# Pairing a minibinder with a strand of a lyase-like enzyme

The surface this binder covers is a short β-strand, with a proline-rich loop at one end and the start of a helix at the other. It belongs to a bacterial putative enzyme related to lactoylglutathione lyase.

Target sequence: MRISFSHTNIVAQDWKRLATFYTNVFGCTPKPPERDLAGDWLDRLTAIDSVHIRGIHLLLPGFDDTGPTLEIFQYDQQDTQARKAINTFGFGHIAFAVDDVDACLQKVLDHGGSTVGETVHGDVGGLGAIHLVYAKDPEGNIIEIQKWQD

Starting minibinder, 93 residues: DDNYYTVIVNLNLSMGYIDKLTWYVDKSLSKDETKEYVKKMGESIAKDFLGLKDLDEAFDKYGDQFSSFFKEVFDWFDSLNPKNETEIYMYIN

Computed backbone of the complex, before any changes:
């Protein structure tokens, strides 16, 4: 059996706005086609009656066009999002390594995002210095922005 | 938008369900670049939606459907005044 990592998914309230955010802030790029999916097969797959999903995959920076993607899907049948803290059970966050943490955080804020906590400089168990912050996209999904010091 | 043609493929599986897949083709592409982009559309349909290895397997298994898809897209693109949007139905049985 061969296994490869394919994608991670975000369930969005507004997939177009969220895809634009990751494109503009983190340099993700749309990977066609745009999806508009429905049918009994999808109802069986999701266990949701008459489900309707729209969205797109985004290519992640640092990979070629065969690399893993960020899948952003919007369901017509939206469930209420529970408040998510940095330590809430489940998929926690995704991380981007950047050249300038403060500049990247400013882009997040300028595009409708927010912070979780403060930007810090740390020493990770003597492995080296790191500059990092936890932030949120416009829909409250948590992102780690990091830079390792050489 | 005004810089893109829109290609909508309604992929109908044997169970009567349609996946609506949309590509945007940059109008500034050369003819050769456009042919390559259309080839990538066919590859994506084969690999990502039909679970096939490549276009060779797609033509082996669904040759009539893929030949019709490529002919329809290329005929639309080669017309004198291509509409900004074309909608293609592809039936897999």
């Amino acid at each position: 059996m061969r296994i490869s990592f394919s994608h991670t998914n975000i369930v969005a309230q507004d997939w177009k706005r969220l895809a634009t955010f990751y494109t503009n802030v983190f340099g993700c790029t749309p990977k066609p086609p745009e999806r508009d999916l429905a049918g009994d097969w999808l109802d069986r797959l999701t266990a949701i009656d008459s489900v309707h999903i729209r969205g797109i995959h985004l290519l992640l920076p640092g990979f070629d066009d065969t690399g893993p993607t960020l899948e952003i899907f919007q369901y017509d049948q939206q469930d209420t999002q529970a408040r998510k803290a940095i330590n809430t059970f489940g998929f926690g966050h995704i991380a981007f390594a950047v050249d300038d943490v403060d500049a990247c955080l400013q882009k997040v804020l300028d595009h409708g995002g927010s912070t979780v906590g403060e930007t810090v400089h740390g020493d990770v168990g003597g492995l080296g210095a790191i500059h990092l912050v936890y932030a949120k996209d416009p829909e409250g999904n948590i992102i780690e922005i990091q830079k390792w010091q050489d | 938008d005004d810089n893109y043609y829109t290609v909508i493929v309604n992929l109908n599986l044997s169970m009567g369900y349609i996946d609506k897949l949309t590509w945007y083709v940059d109008k500034s592409l050369s003819k050769d670049e456009t042919k390559e982009y259309v080839k990538k559309m066919g590859e994506s349909i084969a690999k990502d939606f039909l679970g096939l290895k490549d276009l060779d397997e797609a033509f082996d298994k669904y040759g009539d459907q893929f030949s019709s898809f490529f002919k329809e897209v290329f005929d639309w693109f080669d017309s004198l005044n291509p509409k900004n949007e074309t909608e293609i139905y592809m039936y897999i049985n």

All structures and outcomes here are computed from models of the interface, not measured.

At the start, the binder's second strand pairs with the target's strand through backbone hydrogen bonds, from binder K20 to target D36 and from binder T22 to target E34. Each mutant is made from the running best and compared with it.

## The second strand and its surroundings

What happens when Y17F removes a hydroxyl from the binder's second strand?

The change is predicted to be strongly deleterious. Y17 rests against target G39, D40 and W41, whereas the mutant cannot be placed reliably on the target. Since the ring is retained, the hydroxyl seems to matter, although it makes no hydrogen bond to the target in the starting design.

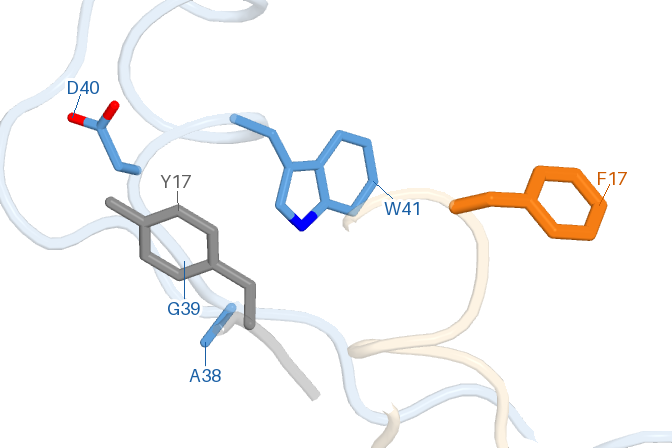
Y17F laid onto the earlier design's pose, with the old side chain in gray, the new one in orange, and target A38, G39, D40 and W41 in blue. Throughout, dashed lines are the polar contacts of just the one model drawn; the discussion ignores those that don't recur across predictions.

How does M15L, in the binder loop leading into that strand, fare?

It is predicted to be neutral. Neither methionine nor leucine holds a lasting contact with the target. Binder Y17 loses its packing against target G39 and D40 at no apparent cost, which suggests that those contacts contribute little.

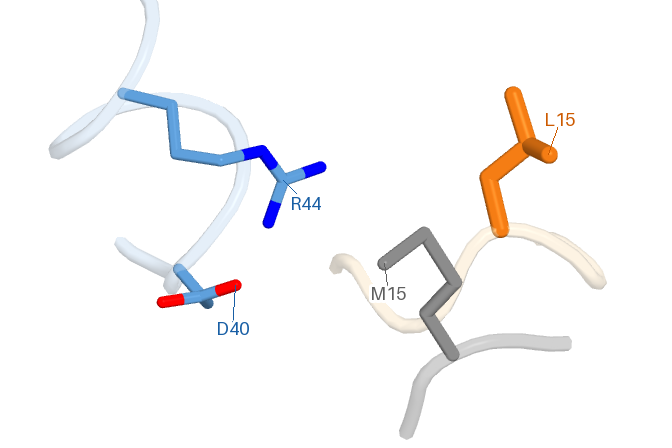
M15L, shown with target D40 and R44.

What does F49Q do in the binder's first helix?

This mutant is predicted to be highly deleterious. F49 lies against target P33 and R35, and with glutamine no dependable binding arrangement emerges. An aromatic ring suits a proline ring and the long side chain of arginine, and a flexible polar amide is probably a poor substitute.

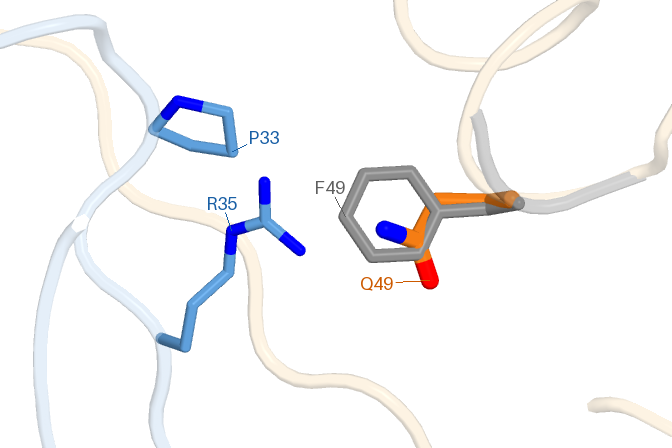
F49Q laid onto the earlier design's pose, with target P33 and R35.

Does M41N, in the same binder helix, make a difference?

Yes, a large deleterious effect is predicted. Binder M41 has no consistent contact with the target, so the contacts do not explain why the mutant's placement becomes uncertain. One possibility is that methionine supports the binder's own fold in a way that short, polar asparagine cannot.

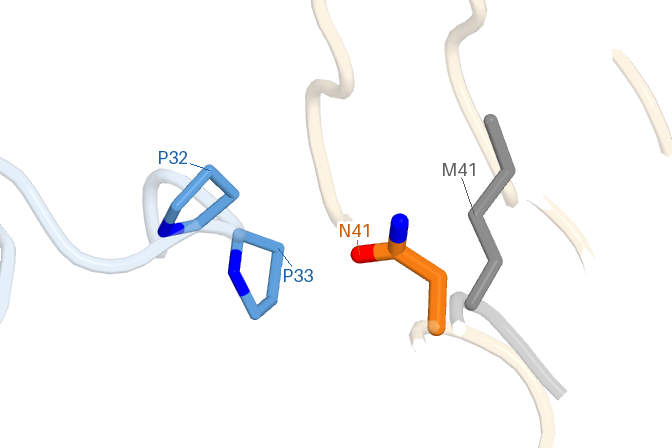
M41N laid onto the earlier design's pose, with target P32 and P33.

What follows when W23F exchanges one aromatic residue for another on the binder's second strand?

The exchange is predicted to be severely deleterious. W23 covers target P32 and P33, while the mutant has no well-defined position on the target. The broad indole may span the two prolines better than a single ring can.

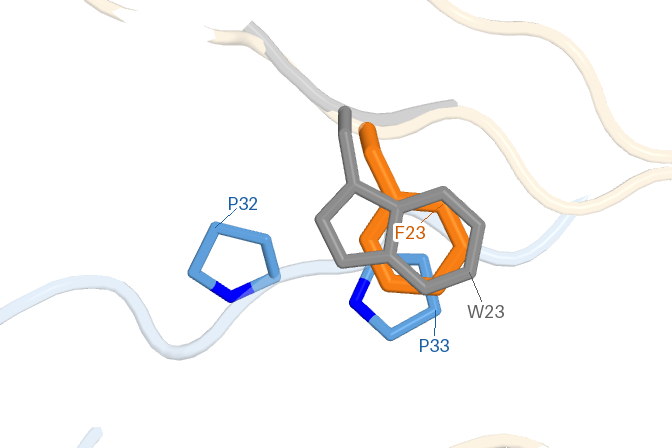
W23F, shown with target P32 and P33.

How does the binder respond to M15Q, which puts a polar side chain in its loop?

The response is predicted to be neutral. Glutamine, like methionine, finds no regular partner on the target. The starting design remains the running best.

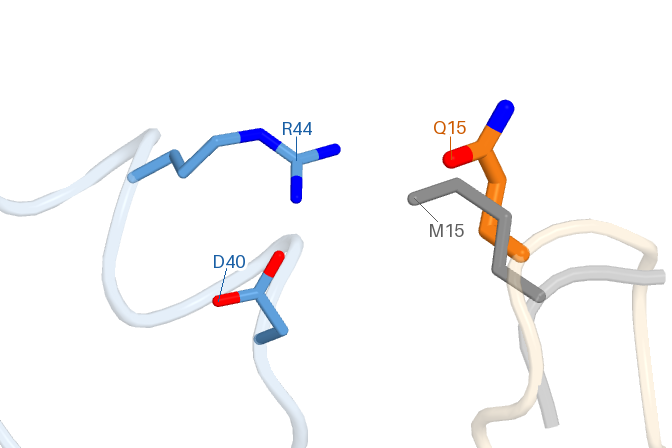
M15Q, shown with target D40 and R44.

## The middle of the paired strand

What is the effect of I18E, which adds a charge to the binder's second strand?

It is predicted to be strongly beneficial, and this mutant becomes the running best. I18 only grazes target A38, but E18 forms a backbone-to-backbone hydrogen bond with it, extending the strand pairing. The neighbors engage too: binder Y17 hydrogen-bonds to target R35, and binder D19 gains a salt bridge with R35 and a hydrogen bond to the backbone of target D36. Y17 gives up its packing against target G39 and D40.

The new bond at position 18 does not use the carboxylate, so glutamate probably acts indirectly, perhaps by favoring a strand geometry that brings its neighbors to their partners.

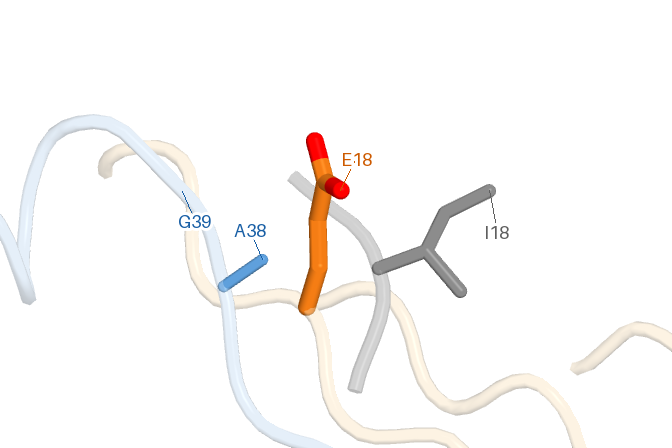
I18E, shown with target A38 and G39.

With E18 in place, what does L21F do further along the binder strand?

A strongly deleterious result is predicted. L21 sits against target P33, and phenylalanine reaches both P33 and R35, so added contact is no guarantee of improvement. The larger ring may crowd a patch that binder F49 already occupies.

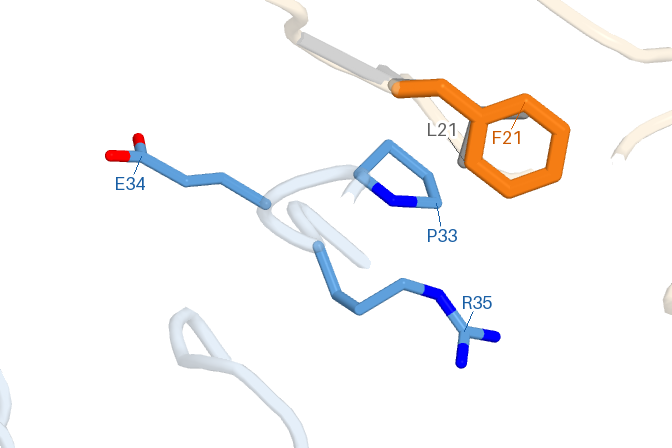
L21F, shown with target P33, E34 and R35.

What if E18L gives binder position 18 a hydrophobic side chain?

The change is predicted to be highly deleterious. Leucine merely brushes target A38 and W41, and the backbone bond to A38 disappears. So do the polar links from binder Y17 and D19 to target R35 and from D19 to target D36. A new salt bridge between binder K40 and target D65 does not compensate.

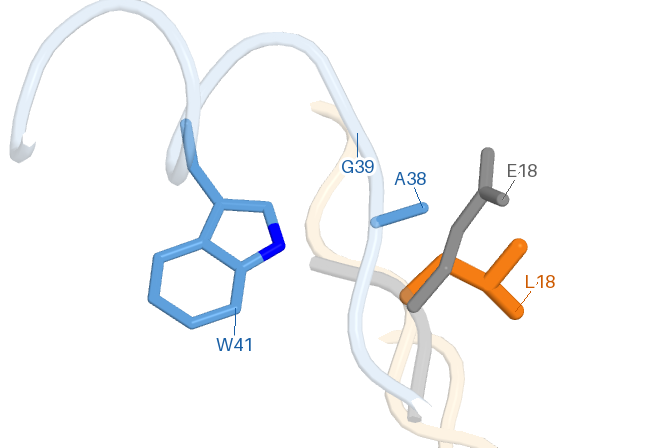
E18L, shown with target A38, G39 and W41.

How does K20Y, in the middle of the binder's paired strand, turn out?

It is predicted to be markedly deleterious. Tyrosine keeps the backbone hydrogen bond with target D36 but loses the packing that lysine makes against that residue. A flexible, positively charged chain plausibly suits the acidic aspartate better than a rigid, uncharged ring.

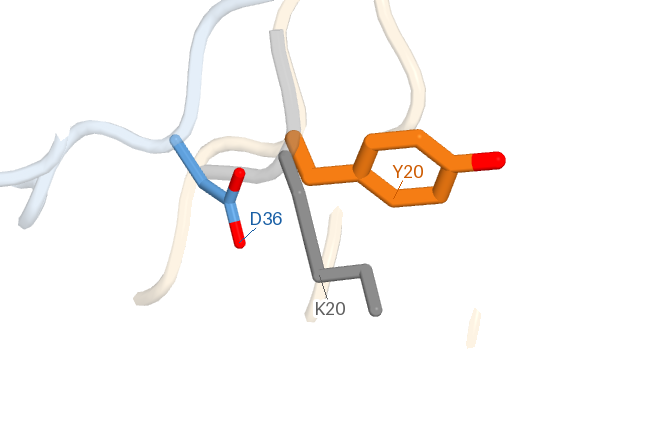
K20Y, shown with target D36.

## The binder's loops and paired strand

Does P82E, in a loop near the binder's C-terminus, alter the outcome?

No, it is predicted to be neutral. Neither proline nor glutamate engages the target here, and the change is not kept.

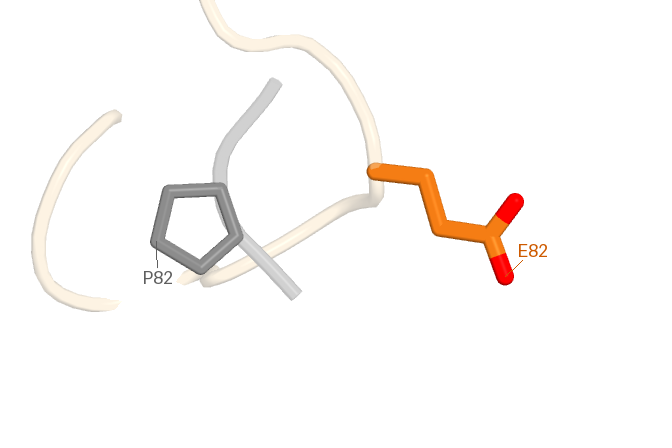
P82E, with the old binder laid onto the new pose and no target residue close enough to draw.

What about K20R on the binder's second strand?

The prediction is neutral, so lysine stays. Arginine preserves both the backbone bond and the packing with target D36. Set beside K20Y, this suggests that the position favors a long, positively charged side chain.

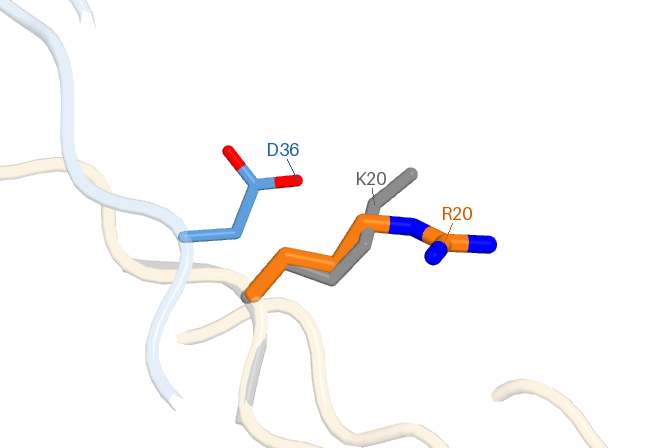
K20R, shown with target D36.

What comes of E18M, which places an unbranched, uncharged side chain on the binder strand?

This mutant is predicted to be strongly deleterious. Methionine makes only glancing contact with target A38, without the backbone bond, and binder Y17 and D19 again lose their polar links to the target. Isoleucine, leucine and methionine differ in shape yet all lack this network, which points to glutamate's charge or polarity as the relevant property.

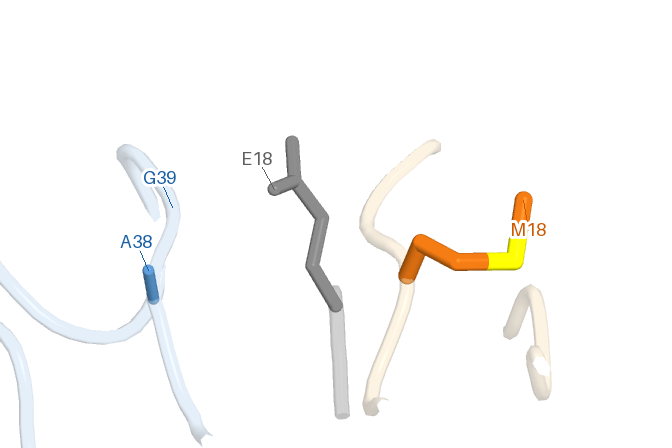
E18M, shown with target A38 and G39.

How does M15N, in the loop before the binder's second strand, compare with the running best?

It is predicted to be beneficial and is carried forward alongside I18E. Where M15 now only skims target W41 and R44, asparagine settles against W41 and makes a hydrogen bond to R44 through the backbone. Binder G16 gains backbone-to-backbone bonds with target D40 and W41, and binder Y17 now lies against target L37.

Asparagine readily adopts turn conformations, which may help the loop fit the start of the target helix. Leucine and glutamine are neutral here, but both are tested before I18E, so the difference could reflect that background as well as the side chain.

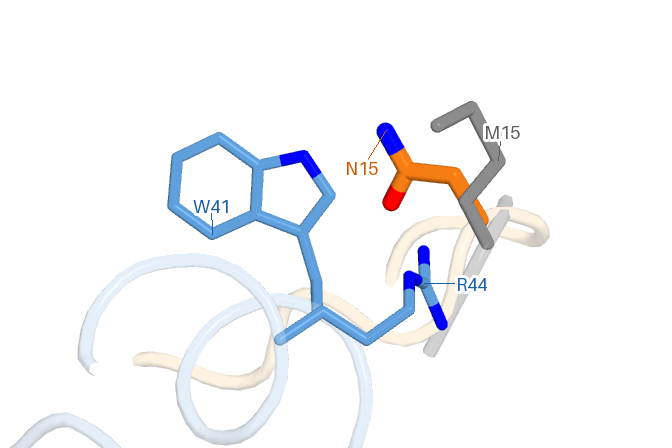
M15N, shown with target W41 and R44.

## The third strand and first helix

What does T86K contribute on the binder's third strand?

Its effect is predicted to be neutral. Neither threonine nor lysine maintains contact with the target, and the running best is unchanged.

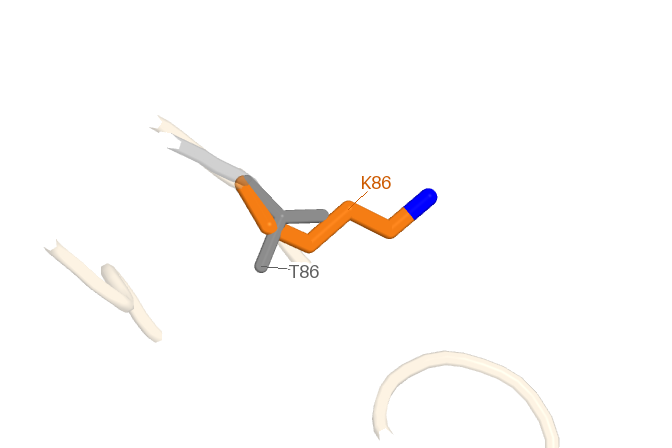
T86K, with no target residue close enough to draw.

What happens when S44F puts an aromatic ring on the binder's first helix?

The change is predicted to be deleterious. Binder S44 hardly reaches target P32 and P33. Phenylalanine does pack against P33, but binder F49 loses its own contact with that proline, and binder D19 no longer packs against target R35. The new ring appears to displace contacts more useful than the one it adds.

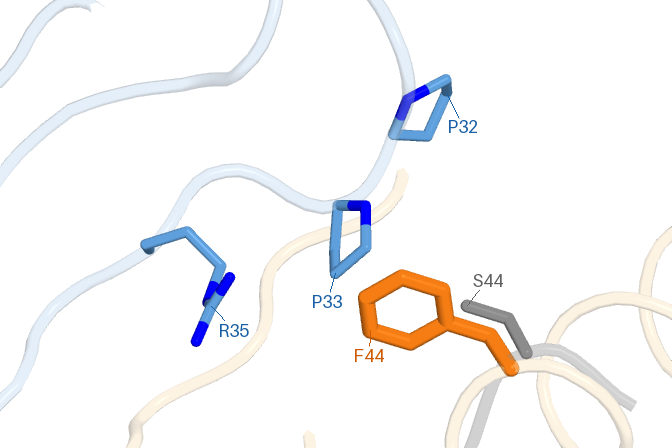
S44F, shown with target P32, P33 and R35.

How does I88V, which shortens a side chain on the binder's third strand, fare?

It is predicted to be neutral and is not retained. The position has no persistent target contact with either residue.

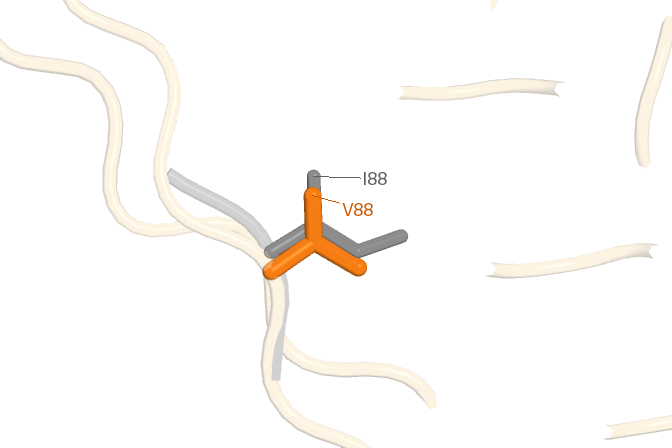
I88V, with no target residue close enough to draw.

## The whole interface

The overall best design combines I18E and M15N. It is predicted to be far better than the starting design, and its interface is modelled with confidence.

Final sequence: DDNYYTVIVNLNLSNGYEDKLTWYVDKSLSKDETKEYVKKMGESIAKDFLGLKDLDEAFDKYGDQFSSFFKEVFDWFDSLNPKNETEIYMYIN

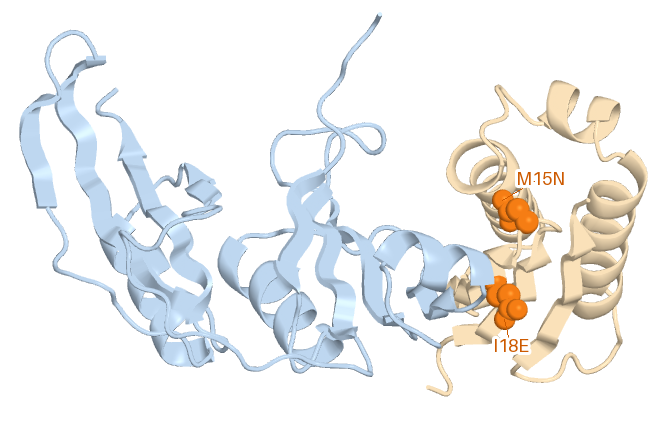
The whole final complex, with the target in pale blue, the binder in pale orange and the side chains that differ from the start as orange spheres.

The predictions favor a binder that pairs backbone to backbone along the target's strand and on into its helix. Binder T22, K20 and E18 bond with target E34, D36 and A38, respectively, and binder G16 bonds with target D40 and W41.

Among the binder side chains tried, they favor asparagine at 15, tyrosine at 17, glutamate at 18, and lysine or arginine at 20, with Y17 and D19 making polar contacts to target R35. Over target P32 and P33, they favor the existing hydrophobic group of binder L21, W23 and F49. Methionine is also preferred to asparagine at binder position 41, although it lacks a lasting target contact.

The changes to avoid in the binder, according to the models, are hydrophobic residues at 18, loss of the hydroxyl at 17, a smaller ring at 23, a polar amide at 49, and added aromatic bulk at 20, 21 or 44.